Q: The target is a DUF4936 family protein from Aquabacterium, with this sequence: MRSLYVYYKVEPAQADALREAVYRWHQGLRNDMPGLVAALHQRADTAVPGPLTWMETYHFNGHPSAQAWAAFEQLLEAQAAGLPPGILGPRHVERFDRLHAARNHD

The starting design is a 72-residue minibinder: GVLERLTPEERAEADAKVDRIARALITKRAAGTLTTATAYILKDRLEGDPKLYEVAKERHPEIFEIIREALQ

Backbone model:
């Protein structure tokens, strides 16, 4: 199972509006793509004052092809450009493949 | 085959999933908003699950043309 992590810094004064926009964006993505699991996180230990750190996480219940993943990443980058302001600096993208299943009942 | 082995509940679940996929493809195609990413994801979901693939062939065979067009 592959997971995609996208993280960046966020201006606190714009965070509420940006969070609402990401929520609606993720709702649309889930409606379009059955099996998508998308979530937004904020780093819990951010120094104050200072920018926030957010992380978007994505995986699919299923096994998307490499072509599907590549097209999905391109879509995310293109649609993220339409988000309201608040992202400071680049959106960093990391790809991880699961090494161990978290199942306990076999 | 695959469809004959399903319980009524499993068949209803598969039908509902395929109907939702088909409606999304048809609606977005008509609106001109079907992206390559969405087409690949939905294609992989249908082809990766034999029961969804067979239900799609039975109930909505036209959606495979919609997918092919989007991925050309």
């Amino acid at each position: 199972m592959r997971s995609l992590y996208v993280y960046y810094k966020v201006e606190p004064a714009q965070a509420d509006a940006l969070r609402e926009a990401v929520y609606r964006w993720h709702q649309g993505l889930r409606n379009d793509m059955p099996g998508l699991v998308a979530a937004l996180h904020q780093r819990a230990d951010t120094a104050v004052p200072g920018p926030l750190t957010w992380m978007e996480t994505y995986h699919f219940n299923g096994h998307p092809s490499a072509q599907a993943w590549a097209a999905f990443e391109q879509l995310l980058e293109a649609q993220a450009a339409g988000l309201p302001p608040g992202i400071l600096g680049p959106r960093h993208v990391e790809r991880f493949d699961r090494l161990h299943a978290a199942r306990n009942h076999d | 085959g695959v469809l004959e082995r399903l319980t009524p509940e499993e068949r209803a679940e598969a039908d509902a999933k395929v109907d939702r996929i088909a409606r999304a493809l048809i609606t977005k195609r008509a609106a001109g908003t079907l992206t390559t990413a969405t087409a690949y994801i939905l294609k992989d979901r249908l082809e990766g699950d034999p029961k969804l693939y067979e239900v799609a062939k039975e109930r909505h065979p036209e959606i495979f043309e919609i997918i092919r067009e989007a991925l050309q």

How does it sit on the target?

A: Mostly through its second helix. Binder A37 rests on target A71 and L75, Y40 on target Q67 and A68, and I41 on target M33, F60 and A68. Binder L42 and R45 lie against target P34, while D44 hydrogen-bonds to target S65. From the first helix, K28 forms a salt bridge with target D32, and T35 in the connecting loop meets target L75. All the structures and effects discussed here are model predictions, untested by experiment.

Q: What does the binder mutation T35W do?

A: The variant is predicted to bind more weakly than the start. Threonine fits against target L75, and tryptophan may be too bulky for this loop, but the variant has no reliable pose to confirm that.

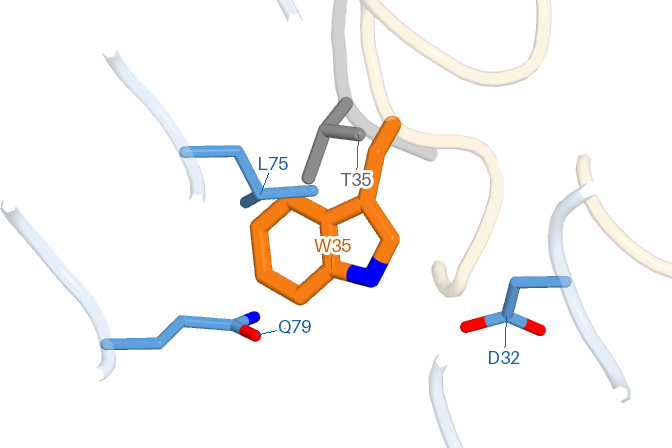
T35W beside target D32, L75 and Q79, with the old side chain in gray, the new one in orange and target residues in blue. In every panel, a dashed line is a polar contact in that particular model; the text follows the consensus of the predictions, so the two can differ.

Q: And D44A, in the second helix?

A: Predicted affinity is lower, so the start remains the running best. Aspartate hydrogen-bonds to both the backbone and the side chain of target S65. The variant's placement is uncertain, but alanine's methyl group can make neither bond, a likely reason for the loss.

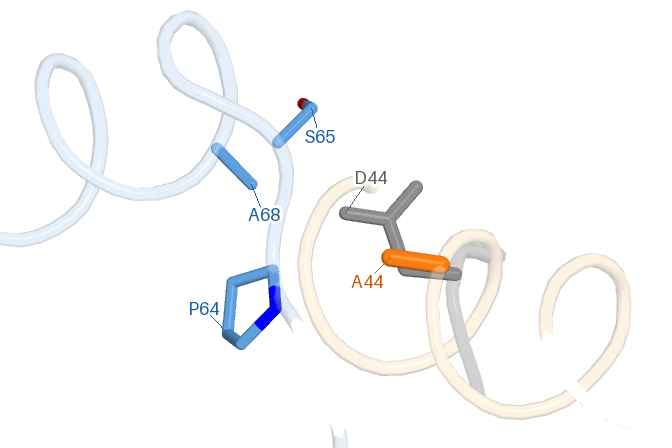
D44A with target P64, S65 and A68.

Q: How does L42I compare?

A: It is predicted to bind more tightly and becomes the running best. Both side chains lie against target P34, so the contacts don't explain the gain. Isoleucine branches closer to the backbone and may simply fit the proline ring better.

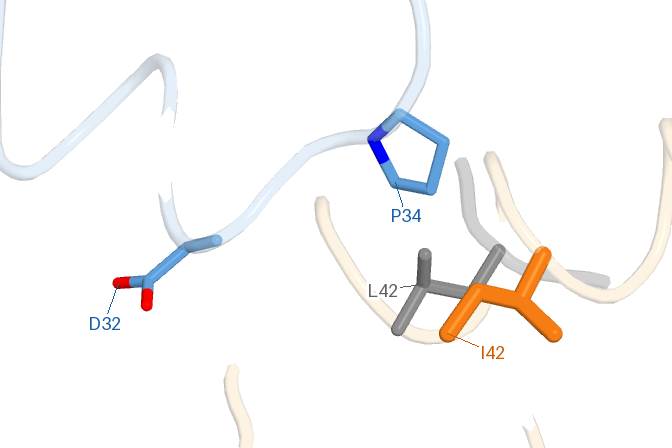
L42I near target D32 and P34.

Q: What about adding A24I and T36I together?

A: Predicted affinity is much higher, and both are carried forward with I42. In the first helix, A24 has no lasting contact, whereas I24 reaches target D32 and P34. Position 36 only grazes target A71 before and after. Elsewhere, binder R20 and R45 gain hydrogen bonds to the backbones of target R30 and N61, respectively, and K28 loses its packing against target D32 but keeps the salt bridge. The new packing at 24 is a plausible contributor, though this variant cannot separate the mutations.

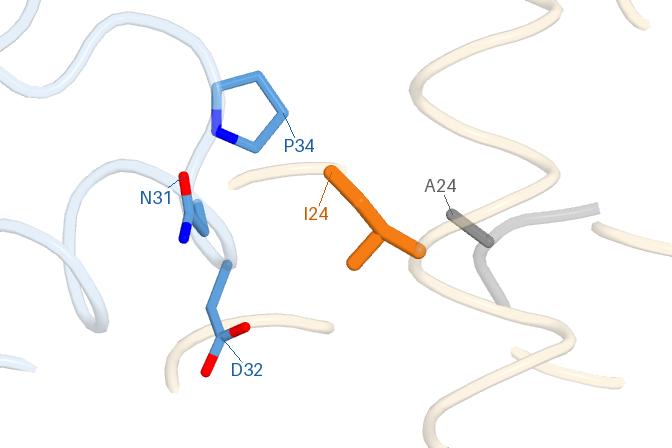
A24I alongside target N31, D32 and P34.

Q: What happens with T35I in the loop?

A: This variant is predicted to bind much more weakly. T35 only brushes target L75 in the running best. Isoleucine settles against it, but binder I24 loses its contact with target D32. A local hydrophobic gain may therefore come at the expense of the fit elsewhere.

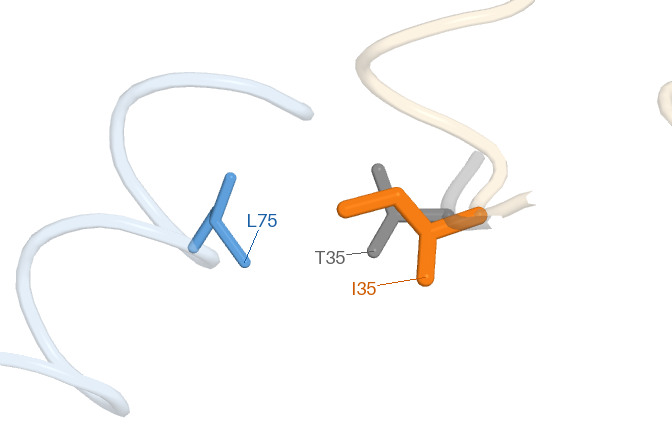
T35I next to target L75.

Q: And R20L with D44T?

A: Predicted affinity is far lower, and no dependable pose emerges. Leucine cannot replace arginine's hydrogen bond to the backbone of target R30. Threonine has a hydroxyl, but probably cannot engage target S65 as a carboxylate does. Either mutation, or both, could be responsible.

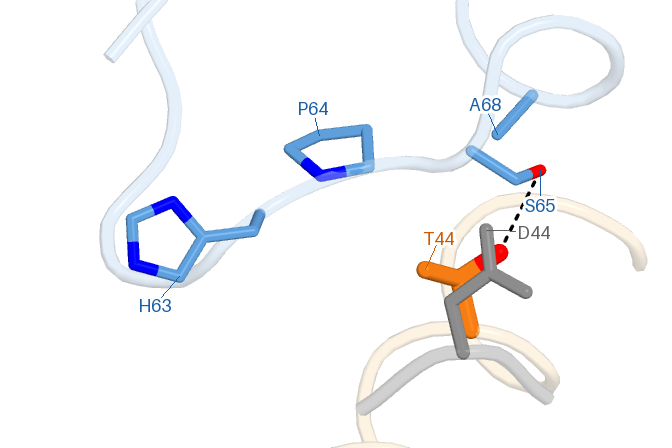
D44T with target H63, P64, S65 and A68.

Q: How does I24H fare?

A: It is predicted to bind far more weakly. Histidine still touches target D32 and adds a hydrogen bond to its backbone, but gives up target P34. The bonds from binder R20 to target R30 and from binder R45 to target N61 also disappear. A new polar contact seems a poor trade for nonpolar cover over the proline.

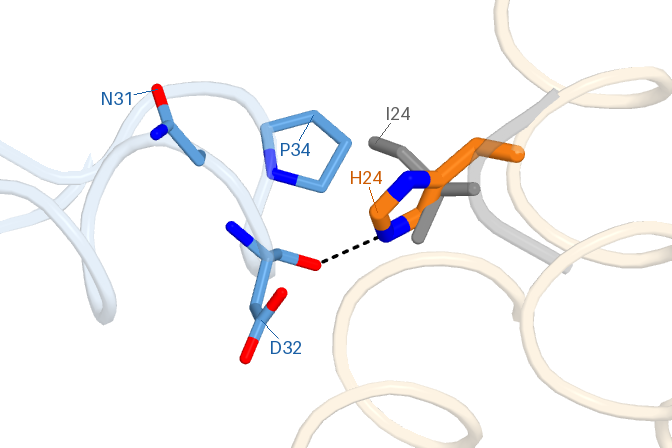
I24H near target N31, D32 and P34.

Q: What about R20V with I36H?

A: The pair gives much lower predicted affinity. Valine's side chain cannot hydrogen-bond to target R30, and histidine puts a polar ring where isoleucine skims target A71. Without a trustworthy pose, or either mutation alone, the cause stays open.

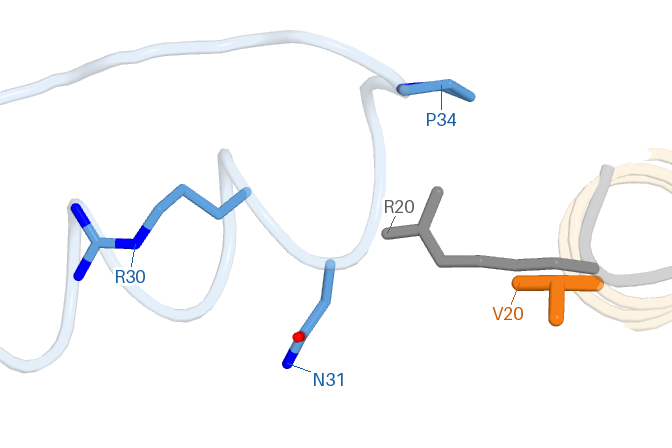
R20V, laid onto the earlier design's pose, with target R30, N31 and P34.

Q: And I24V with D44N?

A: That variant is predicted to bind much more weakly, although both mutations are conservative. The shorter valine keeps target D32 but no longer reaches P34. Asparagine retains the hydrogen bonds to target S65, while its packing shifts from S65 to P64, and binder R45 loses its bond to target N61. Reduced reach at 24 or the missing charge at 44 could matter, so keeping the serine bonds is not enough.

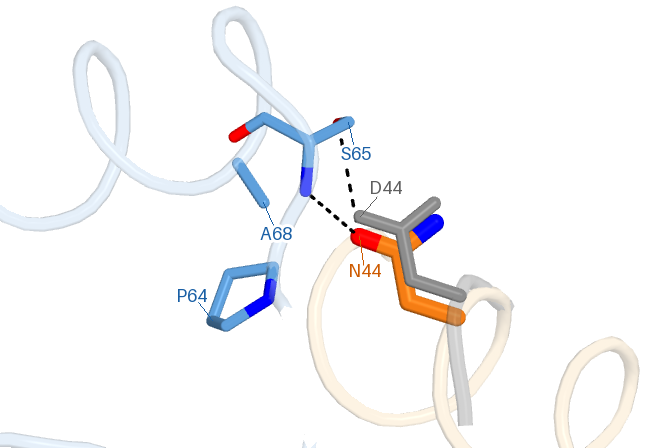
D44N beside target P64, S65 and A68.

Q: What does Y40A do?

A: Predicted affinity is about the same, and the running best keeps tyrosine. The ring lies across target Q67 and A68, while alanine touches only A68. This suggests that the ring contributes little, despite its size and its place in the interface.

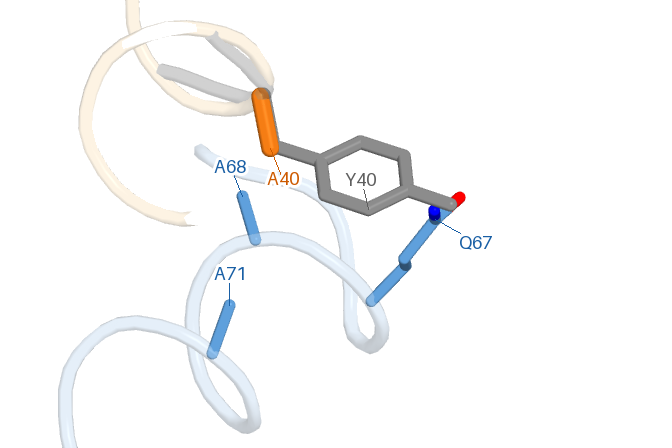
Y40A with target Q67, A68 and A71.

Q: How about K28R with I41E?

A: Predicted affinity is far lower, and the binder cannot be placed with confidence. Arginine retains the positive charge that pairs with target D32. Glutamate, however, puts a charge where isoleucine nestles among target F60, P64 and A68. Burying a carboxylate among nonpolar groups is costly, which makes I41E the likelier cause, though it is not isolated here.

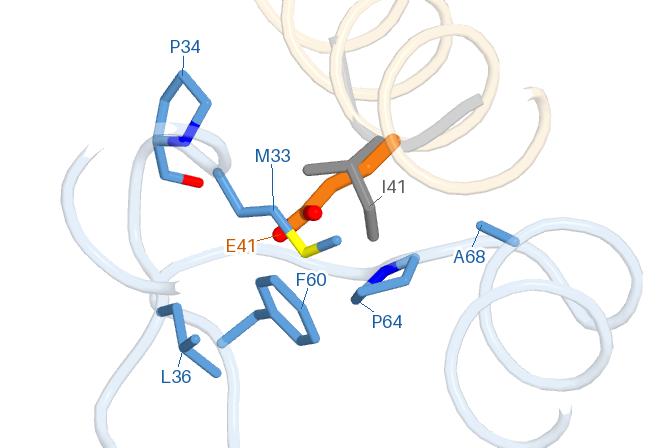
I41E, laid onto the earlier design's pose, with target residues including M33, F60, P64 and A68.

Q: And K28E by itself?

A: It is predicted to bind more weakly. Lysine's salt bridge with target D32 gives way to two negative charges close together. Lost attraction and added repulsion are the natural explanation.

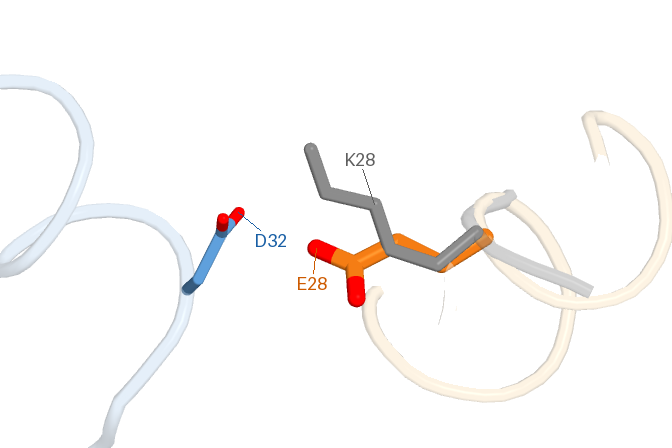
K28E opposite target D32.

Q: What comes of A37I with T38I?

A: The variant is predicted to bind much more weakly and has no well-defined pose. A37 sits against target A71 and L75, while T38 lightly touches target D32 and M33. The second helix may lie too close to the target to accept a larger side chain at one or both positions.

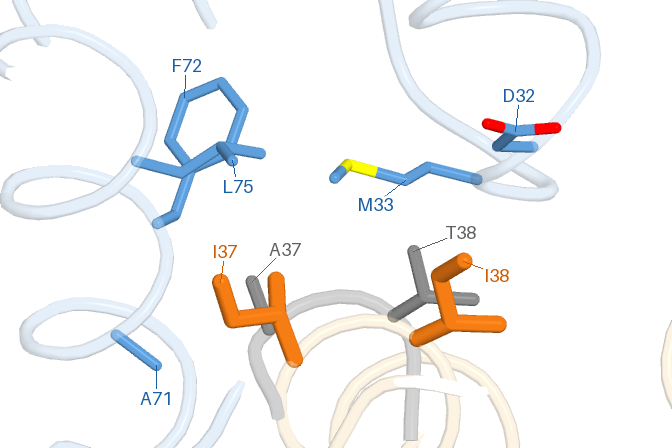
A37I and T38I with target D32, M33, A71, F72 and L75.

Q: What about T38R alone?

A: Predicted affinity is again much lower. Arginine might seem a good partner for nearby target D32, but no reliable pose supports such a pairing. One reading is that the space by target D32 and M33 suits a compact residue like threonine.

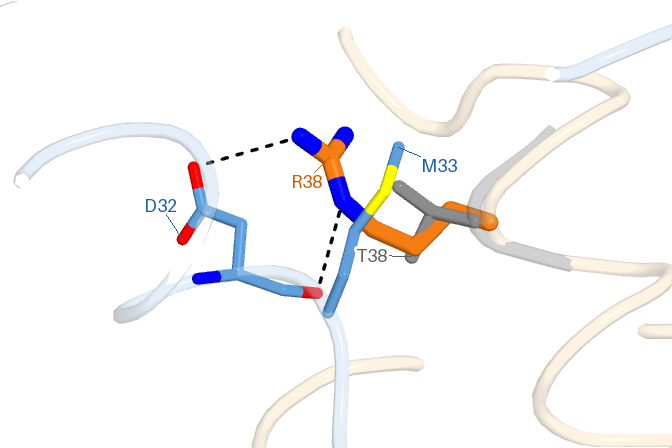
T38R near target D32 and M33.

Q: And I21Y, in the first helix?

A: This one is predicted to bind more tightly and becomes the running best. Isoleucine hardly reaches target P34, whereas tyrosine lies against it, and aromatic rings often pair well with proline. Binder T35 also regains its packing on target L75, while T38 and R45 gain hydrogen bonds to the backbones of target D32 and P34, respectively. The benefit may thus include better seating of the whole interface.

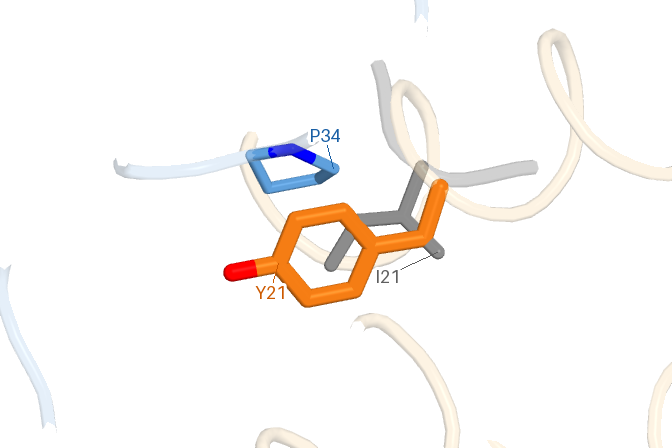
I21Y beside target P34.

Q: How does R20N with I36Y compare?

A: Its predicted affinity is lower. The shorter asparagine loses the hydrogen bond to target R30. Tyrosine makes fuller contact with target A71, and binder T38 now meets target M33, but I41 loses target P64 and A68, and D44 no longer packs against target S65. The losses appear to outweigh the gains, although neither mutation can be singled out.

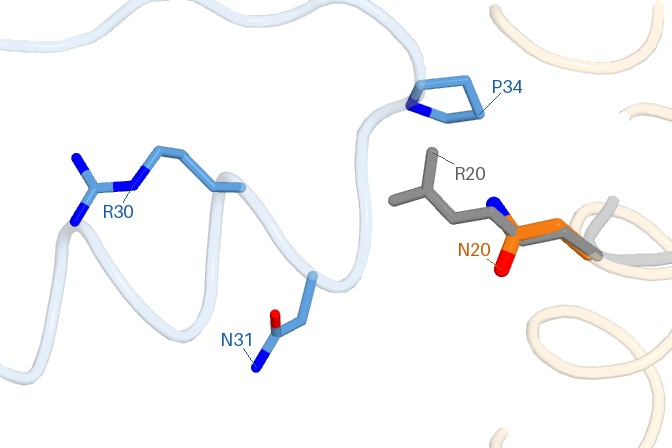
R20N with target R30, N31 and P34.

Q: What about Y40S with R45L?

A: Predicted affinity is essentially unchanged, so neither is kept. Serine holds on to target A68 but not Q67. Leucine stays against target P34 without arginine's hydrogen bonds to the backbones of P34 and N61, and binder I36 gains contact with target A71. Those bonds may be dispensable, or the changes may offset each other.

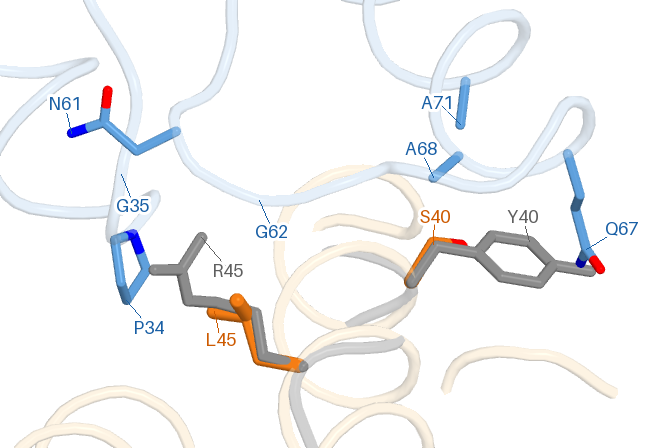
R45L and Y40S with target residues including P34, N61, Q67 and A68.

Q: And A37F with D44W?

A: The variant is predicted to bind far more weakly, with no convincing pose. Phenylalanine needs much more room than alanine against target A71 and L75, and tryptophan removes the carboxylate that bonds to target S65. Crowding and lost hydrogen bonds are both plausible causes.

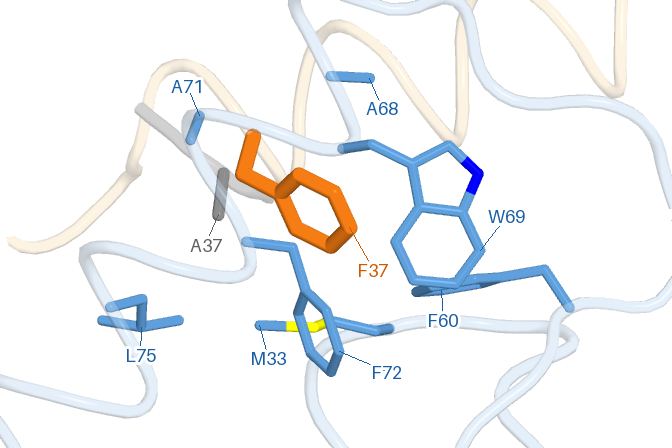
A37F among target residues including M33, F60, A71, F72 and L75.

Q: Which design comes out best overall?

A: The one carrying I21Y, A24I, T36I and L42I. It is predicted to bind much more tightly than the start, and its interface is modelled with confidence. Its sequence is: GVLERLTPEERAEADAKVDRYARILITKRAAGTLTIATAYIIKDRLEGDPKLYEVAKERHPEIFEIIREALQ

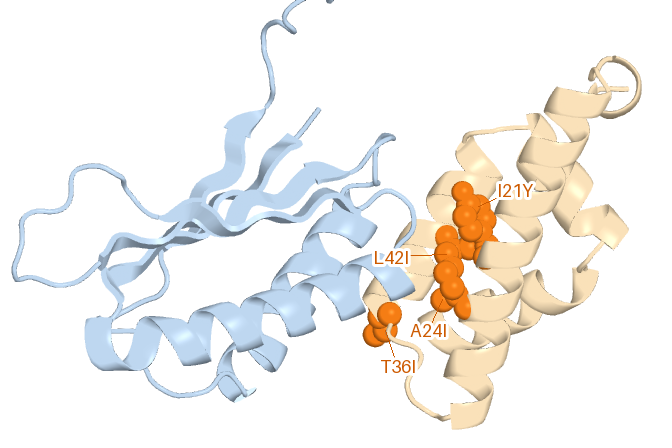
The final complex, with the target in pale blue, the binder in pale orange and the side chains that differ from the start as orange spheres.

Q: So what does this target want from a binder?

A: The predictions favor surrounding target P34 with well-fitted packing: an aromatic ring at binder position 21 and isoleucines at 24 and 42. They also support keeping binder I41 nonpolar against target F60, P64 and A68, and A37 small against target A71 and L75, though that evidence comes from paired mutations.

Around this core, they favor aspartate at binder 44 for target S65, a positive charge at 28 for target D32, and probably arginine at 20 for the backbone of target R30. Binder position 40 tolerates small residues, and 45 may not need its hydrogen bonds. The predictions argue against larger side chains in place of binder T35 or T38, a negative charge facing target D32 or the nonpolar patch around target F60, and replacements at binder 24 that give up contact with target P34.